The target was the bacillithiol system protein YtxJ from Halobacillus.

Target sequence: MSIQLLKTKEEFAKVLNNEPIFFLLKHSLTCPISATAESEYEQYSQHSKIPCYELFVQDARELSNQVASDFEVRHQSPQAILFKDQQVAWHDSHGKLTKERLKHAAVEE

Starting binder sequence: GNFSKEDEEAMKEIKKLLENEEEPQFVKDILKILEEHPNIKKMFKEKLKKNGILESYEKELKKLEKHPIEDQIDFAASTGYTILYLYEKKKNQ

The predicted pose of the binder on its target:
């Protein structure tokens, strides 16, 4: 599946209300370490049945901050968050973000 | 791992800094640890090179002060967490 970009809180609200389960990746355009996590996320998404979304922190700062505030998940980038039934089921960040970790989260949660 | 006692103390300091992120001083403190510990710096650079991002990391580091403070904090936090992750992997080998 292709990764879908979210820019606004209205777009995120539609996803939250319409998808029973999905991943969101926070990606920084000014931190090259985020590119490694993006590559892992792209590899995972190619074979995932779970919808994969992302935001670019520099282009979606208000959305990024709202996700952290509304769901009480400390902001990180790179950061992957699994949403299930409109709640955060799992999150992880930085060097731990591998396709294997994403697969494990999808099964366990 | 065969990390020196100085390297181990640096890892403890990184953990402490990541718990108490403070705007510009946190950024400076993380980057100073990387600069002052050659073994840590080598480990980190080798990982970035393996991932094909060493040159882009160094380019962004030169420009870091030009970015909004929130981006600087994310950059430094990502650096610190990567170093800790690599240290834990080597320690457990």
């Amino acid at each position: 599946m292709s990764i879908q970009l979210l820019k606004t809180k209205e777009e995120f609200a539609k996803v939250l209300n319409n998808e029973p389960i999905f991943f969101l990746l926070k990606h920084s355009l000014t931190c090259p370490i985020s590119a490694t996590a993006e590559s892992e996320y792209e590899q995972y998404s190619q074979h995932s049945k779970i919808p994969c979304y992302e935001l670019f922190v520099q282009d979606a700062r208000e959305l990024s901050n709202q996700v952290a505030s509304d769901f009480e998940v400390r902001h990180q980038s790179p950061q992957a968050i699994l949403f299930k039934d409109q709640q955060v089921a799992w999150h992880d960040s930085h060097g731990k973000l591998t396709k294997e970790r994403l697969k494990h989260a999808a099964v366990e949660e | 791992g065969n990390f020196s006692k100085e390297d181990e103390e640096a890892m403890k300091e990184i953990k402490k800094l990541l718990e108490n992120e403070e705007e510009p001083q946190f950024v400076k403190d993380i980057l100073k640890i990387l600069e002052e510990h050659p073994n840590i710096k080598k480990m980190f650079k080798e990982k970035l090179k393996k991932n094909g991002i060493l040159e882009s990391y160094e380019k962004e580091l030169k420009k870091l002060e030009k970015h909004p403070i929130e981006d600087q904090i994310d950059f430094a936090a990502s650096t610190g967490y990567t170093i800790l992750y690599l240290y834990e992997k080597k320690k457990n080998q």

All structures and effects on binding described here were predicted computationally, and none was measured.

The first design carried Tyr81Glu, in helix 5 of the binder, and its predicted affinity was essentially unchanged. The tyrosine had rested against Gln76 and His94 of the target, whereas the glutamate kept only the His94 contact. This suggested that neither the aromatic ring nor its reach to Gln76 was essential. The starting binder remained the parent sequence.

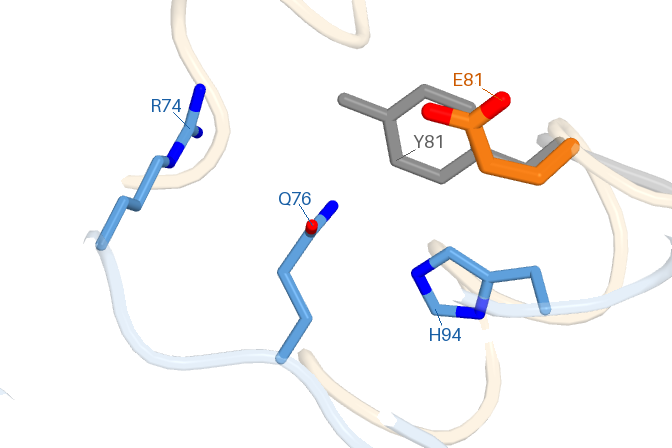
Tyr81Glu near target Arg74, Gln76 and His94, with the old side chain in gray, the new one in orange and target residues in blue. The close-ups each come from a single predicted structure, whose polar contacts are dashed; the description keeps to bonds found in a majority of the models.

With Glu70Tyr, earlier in the same helix, predicted affinity fell sharply. Glu70 had only grazed target Arg61, yet the variant could not be placed on the target with confidence. So slight a contact hardly explained the loss, although a longer-range attraction between the carboxylate and the arginine may have mattered.

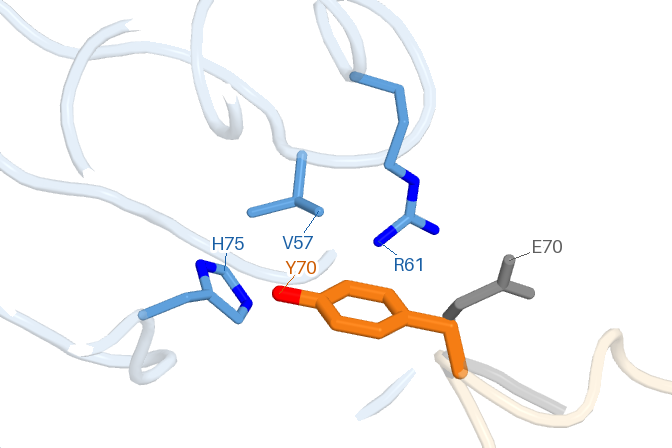
Glu70Tyr overlaid on the parent pose, with target Val57, Arg61 and His75.

The Tyr81Ile design scored below the parent sequence. Where the tyrosine had met target Gln76 and His94, no reliable binding geometry now emerged. Since glutamate had been tolerated, loss of the ring was an unlikely cause; a wholly nonpolar, β-branched side chain may have suited this helical site and its polar neighbours poorly.

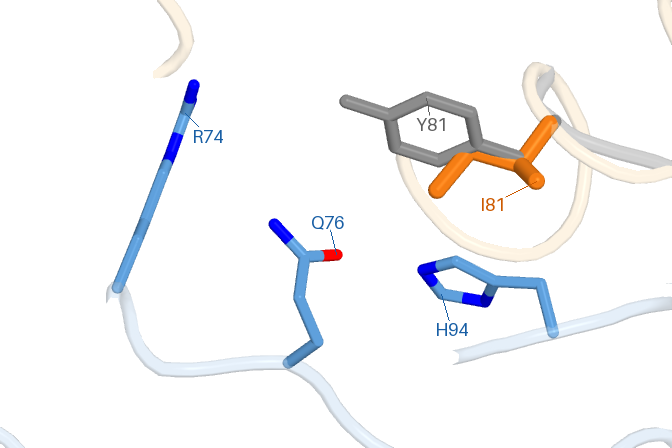
Tyr81Ile overlaid on the parent pose, with target Arg74, Gln76 and His94.

Predicted affinity also decreased with Thr79Trp in helix 5. The threonine had made marginal contact with target Ile33, and the placement of the variant was uncertain. One reading was that there was too little room here for an indole ring.

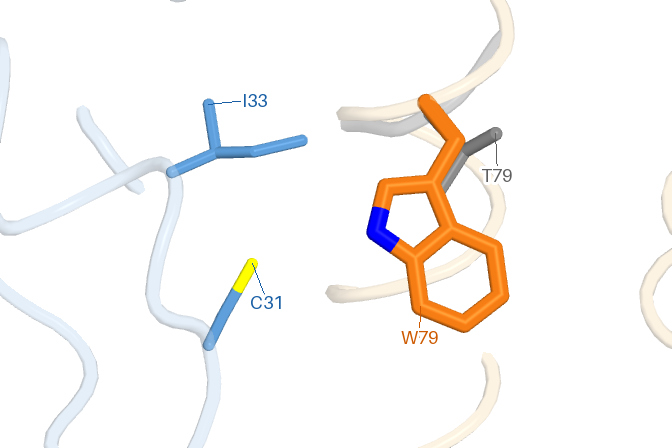
Thr79Trp superimposed on the parent pose, beside target Cys31 and Ile33.

Glu21Met, in the loop after the binder's first helix, improved the modelled interface. The glutamate had both lain against target Arg74 and formed a salt bridge with it, and methionine preserved the packing alone. A flexible, uncharged side chain may have covered the arginine's aliphatic stem without the cost of stripping water from a carboxylate. This design became the parent sequence.

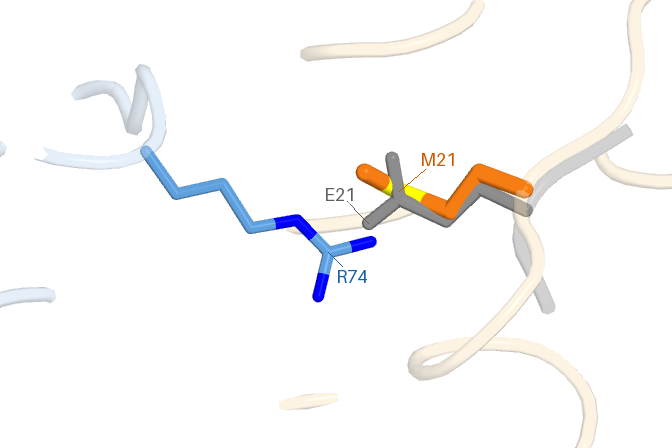
Glu21Met beside target Arg74.

The design bearing Glu60Asp, in helix 4, ranked far lower. Glu60 had leaned on target Pro32, and the aspartate variant yielded no dependable complex. Because the charge was conserved, the loss pointed to the shorter reach of aspartate or its weaker tendency to form helices.

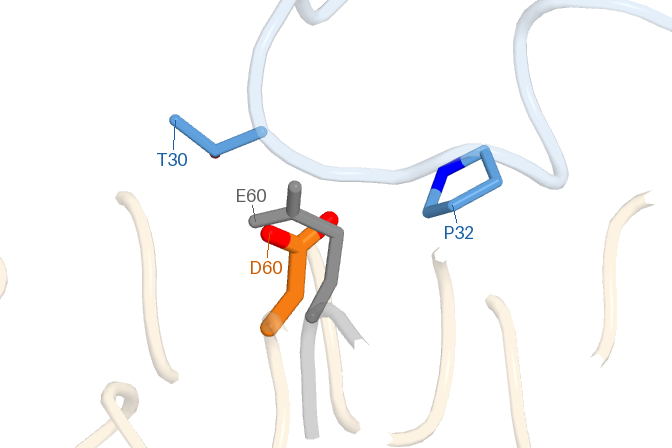
Glu60Asp with target Thr30 and Pro32.

Phe75Leu, in helix 5, brought a large decrease in predicted affinity. The phenyl ring had covered target Cys31, whereas the position of the leucine variant was left unresolved. Hydrophobicity alone was apparently insufficient, perhaps because a broad aromatic face suits a polarizable sulfur better than a branched aliphatic group does.

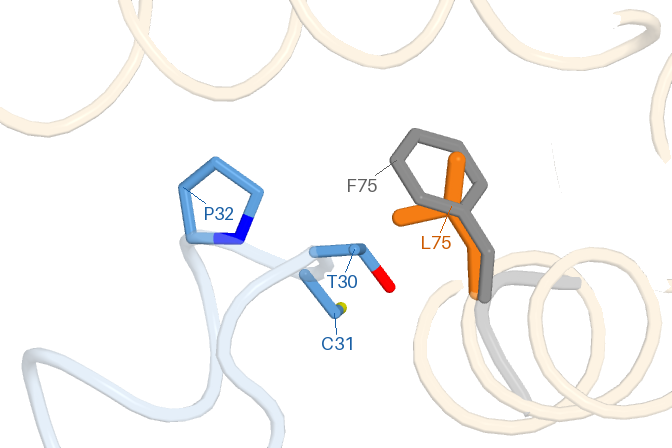
Phe75Leu overlaid on the parent pose, with target Thr30, Cys31 and Pro32.

When Asn51Thr in helix 3 was combined with Ser78Phe in helix 5, the modelled interface deteriorated severely. Asn51 had merely brushed target Thr36, while Ser78 had sat against target Ile33, and the double variant had no trustworthy pose. Crowding by the phenyl ring was plausible, but the effects of the two changes could not be separated.

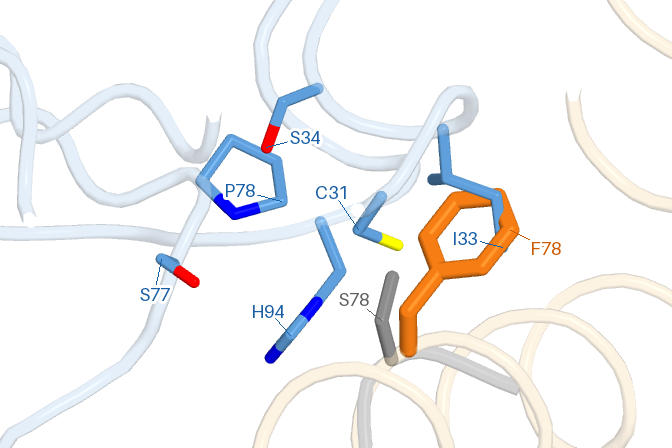
Ser78Phe superimposed on the parent pose, among target Cys31, Ile33, Ser34, Ser77, Pro78 and His94.

Another pair, Ser56Tyr in helix 4 and Asp74Ser in helix 5, scored far below the parent sequence. Ser56 had touched target Pro32, and Asp74 had hydrogen-bonded to target His75 and Ser77. No clear arrangement was predicted afterwards, so added bulk near the proline, removal of the carboxylate, or both could have been responsible.

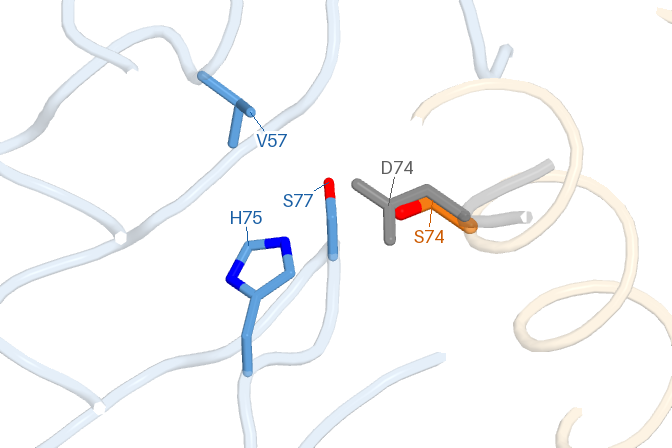
Asp74Ser with target Val57, His75 and Ser77.

Ser78His was introduced alone, and predicted affinity fell steeply. The serine's contact with target Ile33 gave way to an uncertain placement of the binder. This time the loss belonged to position 78, consistent with a space too confined for a ring.

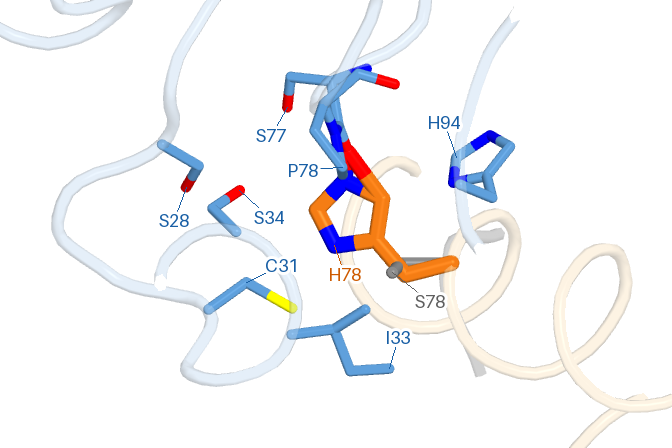
Ser78His among target Ser28, Cys31, Ile33, Ser34, Ser77, Pro78 and His94.

The charge reversal Glu70Lys ranked lower than the parent sequence. Like the glutamate, the lysine only skirted target Arg61, and it added a faint contact with target Asn65. Together with the tyrosine result, this suggested that a negative charge near Arg61 was useful even without a salt bridge.

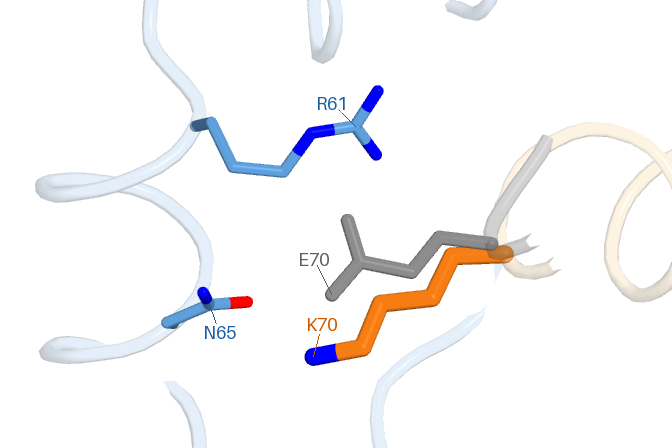
Glu70Lys near target Arg61 and Asn65.

Tyr57Met, in helix 4, decreased predicted affinity. The tyrosine had pressed against target Ile33, but methionine found no lasting partner. Elsewhere, binder Leu48 came against target Pro32 and Ile33, and binder Lys47 hydrogen-bonded to the backbone of target Gly95. The binder meanwhile lost the backbone hydrogen bond from Leu18 to target Arg74, along with the packing of Ile53 on target Ile33 and Ser56 on target Pro32. The ring may therefore have helped to seat helix 4.

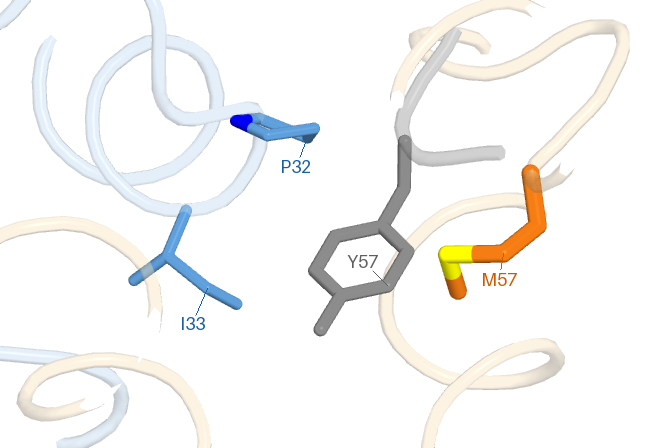
Tyr57Met with target Pro32 and Ile33.

With Tyr85Glu, further along helix 5, predicted affinity rose. The tyrosine had lain across target Gly95 and Lys96, whereas the glutamate touched only Gly95. The contacts did not explain the gain, though a carboxylate might have been favored by nearby backbone amides and the lysine's positive charge. The change joined Glu21Met in the parent sequence.

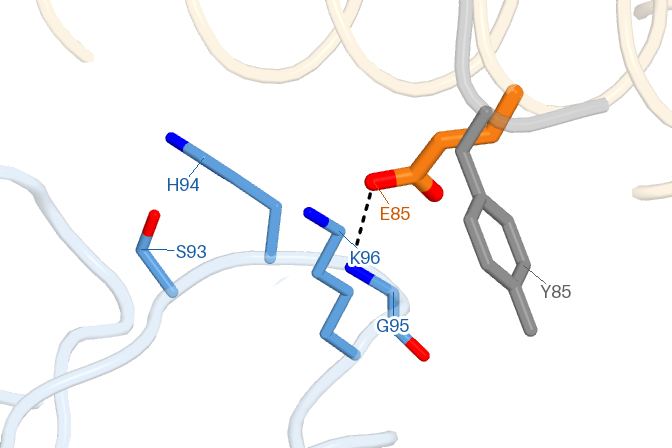
Tyr85Glu alongside target Ser93, His94, Gly95 and Lys96.

Leu48Tyr, in helix 3, caused the modelled interface to deteriorate. The tyrosine settled against target Ile33, which the leucine had scarcely reached. Binder Glu22 also gained a salt bridge to target Arg74, and binder Leu64 and Phe75 met target Thr30 and Ile33, respectively. However, binder Ile53 and Tyr57 parted from Ile33, and binder Ser56 from target Pro32. As with Tyr57Met, new contacts seemed not to compensate for those lost from helix 4.

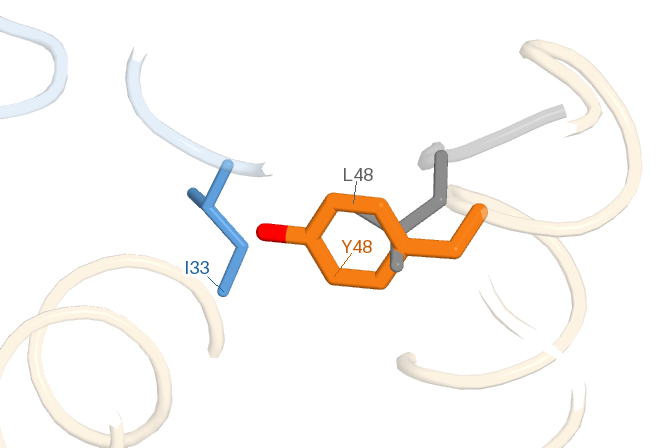
Leu48Tyr beside target Ile33.

The design combining Ser78Tyr and Glu85Ser ranked far lower. In the parent sequence, Ser78 had contacted target Ile33 and hydrogen-bonded to the backbone of target Ser77, while Glu85 had rested on target Gly95. The variant could not be positioned reliably. Its result matched those of other rings at position 78, although the loss of Glu85 may have contributed.

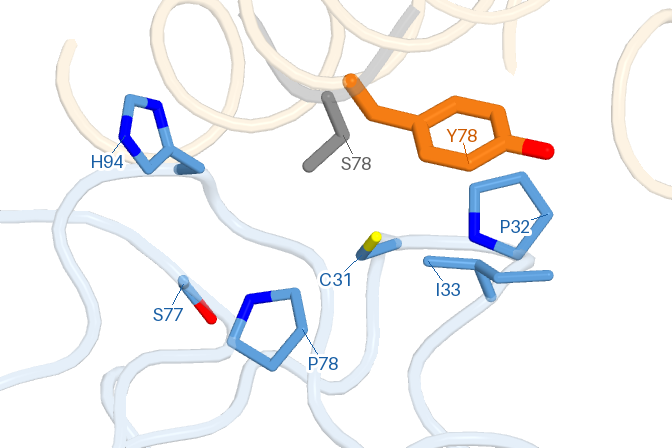
Ser78Tyr among target Cys31, Pro32, Ile33, Ser77, Pro78 and His94.

Tyr81Ser left predicted affinity about where it was, and the change was not carried forward. Serine maintained the tyrosine's contact with target His94. Polar side chains of quite different sizes had thus been tolerated at a position where isoleucine had not.

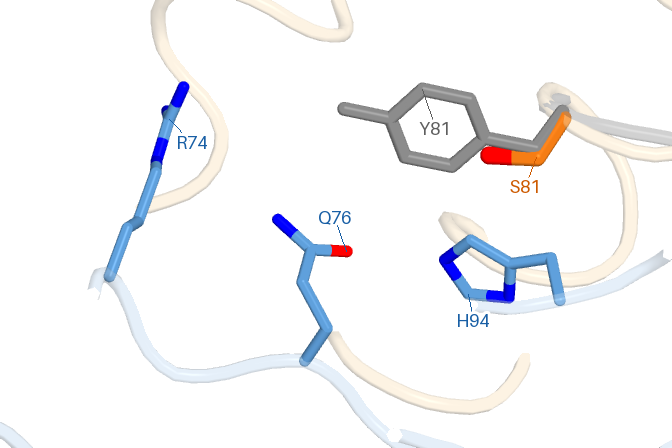
Tyr81Ser near target Arg74, Gln76 and His94.

Met21Tyr and Ser78Ala were made together, and predicted affinity increased. Tyr21 retained the packing against target Arg74 and added hydrogen bonds to target Gln76 and the backbone of target His75. Ala78 stayed against target Ile33 without the serine's hydrogen bond to Ser77, and binder Glu60 gained a contact with target Thr30. Either the new polar bonds or the small, helix-favoring alanine could have accounted for the gain. Both changes entered the parent sequence.

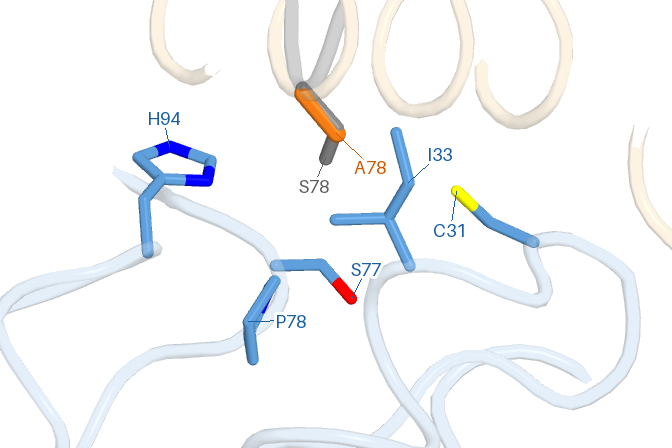
Ser78Ala among target Cys31, Ile33, Ser77, Pro78 and His94.

The reversion Tyr21Met scored about level with the parent sequence, which was retained. Methionine made only glancing contact with target Arg74, the tyrosine's hydrogen bonds disappeared, and binder Glu19 lost its backbone hydrogen bond to Arg74. Those bonds therefore appeared to add little, and the preceding gain was more probably due to Ser78Ala.

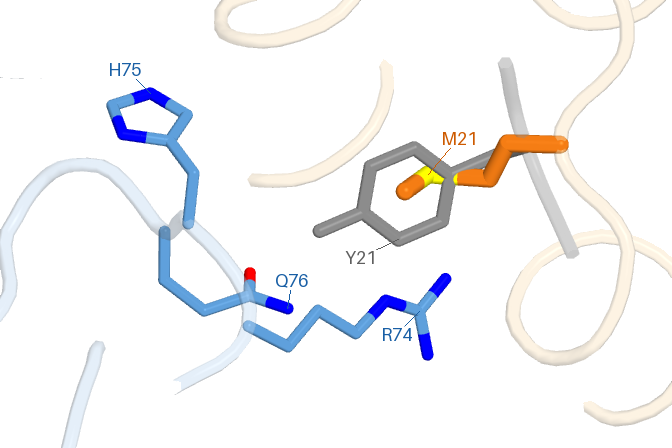
Tyr21Met with target Arg74, His75 and Gln76.

The best design overall carried Glu21Tyr, Ser78Ala and Tyr85Glu. It ranked far higher than the starting binder, and its interface was predicted with confidence.

Final binder sequence: GNFSKEDEEAMKEIKKLLENYEEPQFVKDILKILEEHPNIKKMFKEKLKKNGILESYEKELKKLEKHPIEDQIDFAAATGYTILELYEKKKNQ

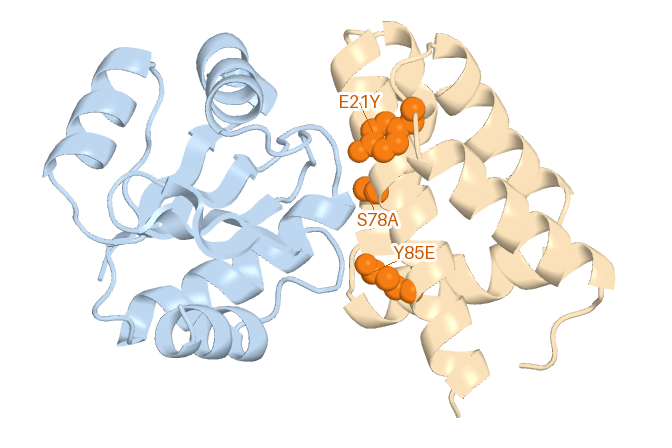
The final complex, with the target in pale blue, the binder in pale orange and side chains that differ from the start as orange spheres.

Taken together, the predictions favored a binder that fitted closely around the target segment from Thr30 to Ile33. On the binder, this meant an aromatic Phe75 over the cysteine, the full length of Glu60 beside the proline, and Tyr57 with a small residue at position 78, preferably alanine, against the isoleucine. Binder Phe44, Ile53, Ser56 and His67 completed this patch, although none was varied alone. The same caution applied to binder Asp71, which engaged target Gln58 and Arg61, and binder Asp74, which hydrogen-bonded to target His75.

Around this core, the predictions preferred methionine or tyrosine to glutamate at position 21 beside target Arg74, but favored glutamate at position 70 near target Arg61 and at position 85, where it hydrogen-bonded to the backbone of target Gly95 in the final model. Position 81 accepted polar residues both large and small. The changes to avoid, on this computed evidence, were rings at position 78, tryptophan at 79, isoleucine at 81, shorter side chains at 60 or 75, and those that traded the packing of helix 4 for contacts elsewhere.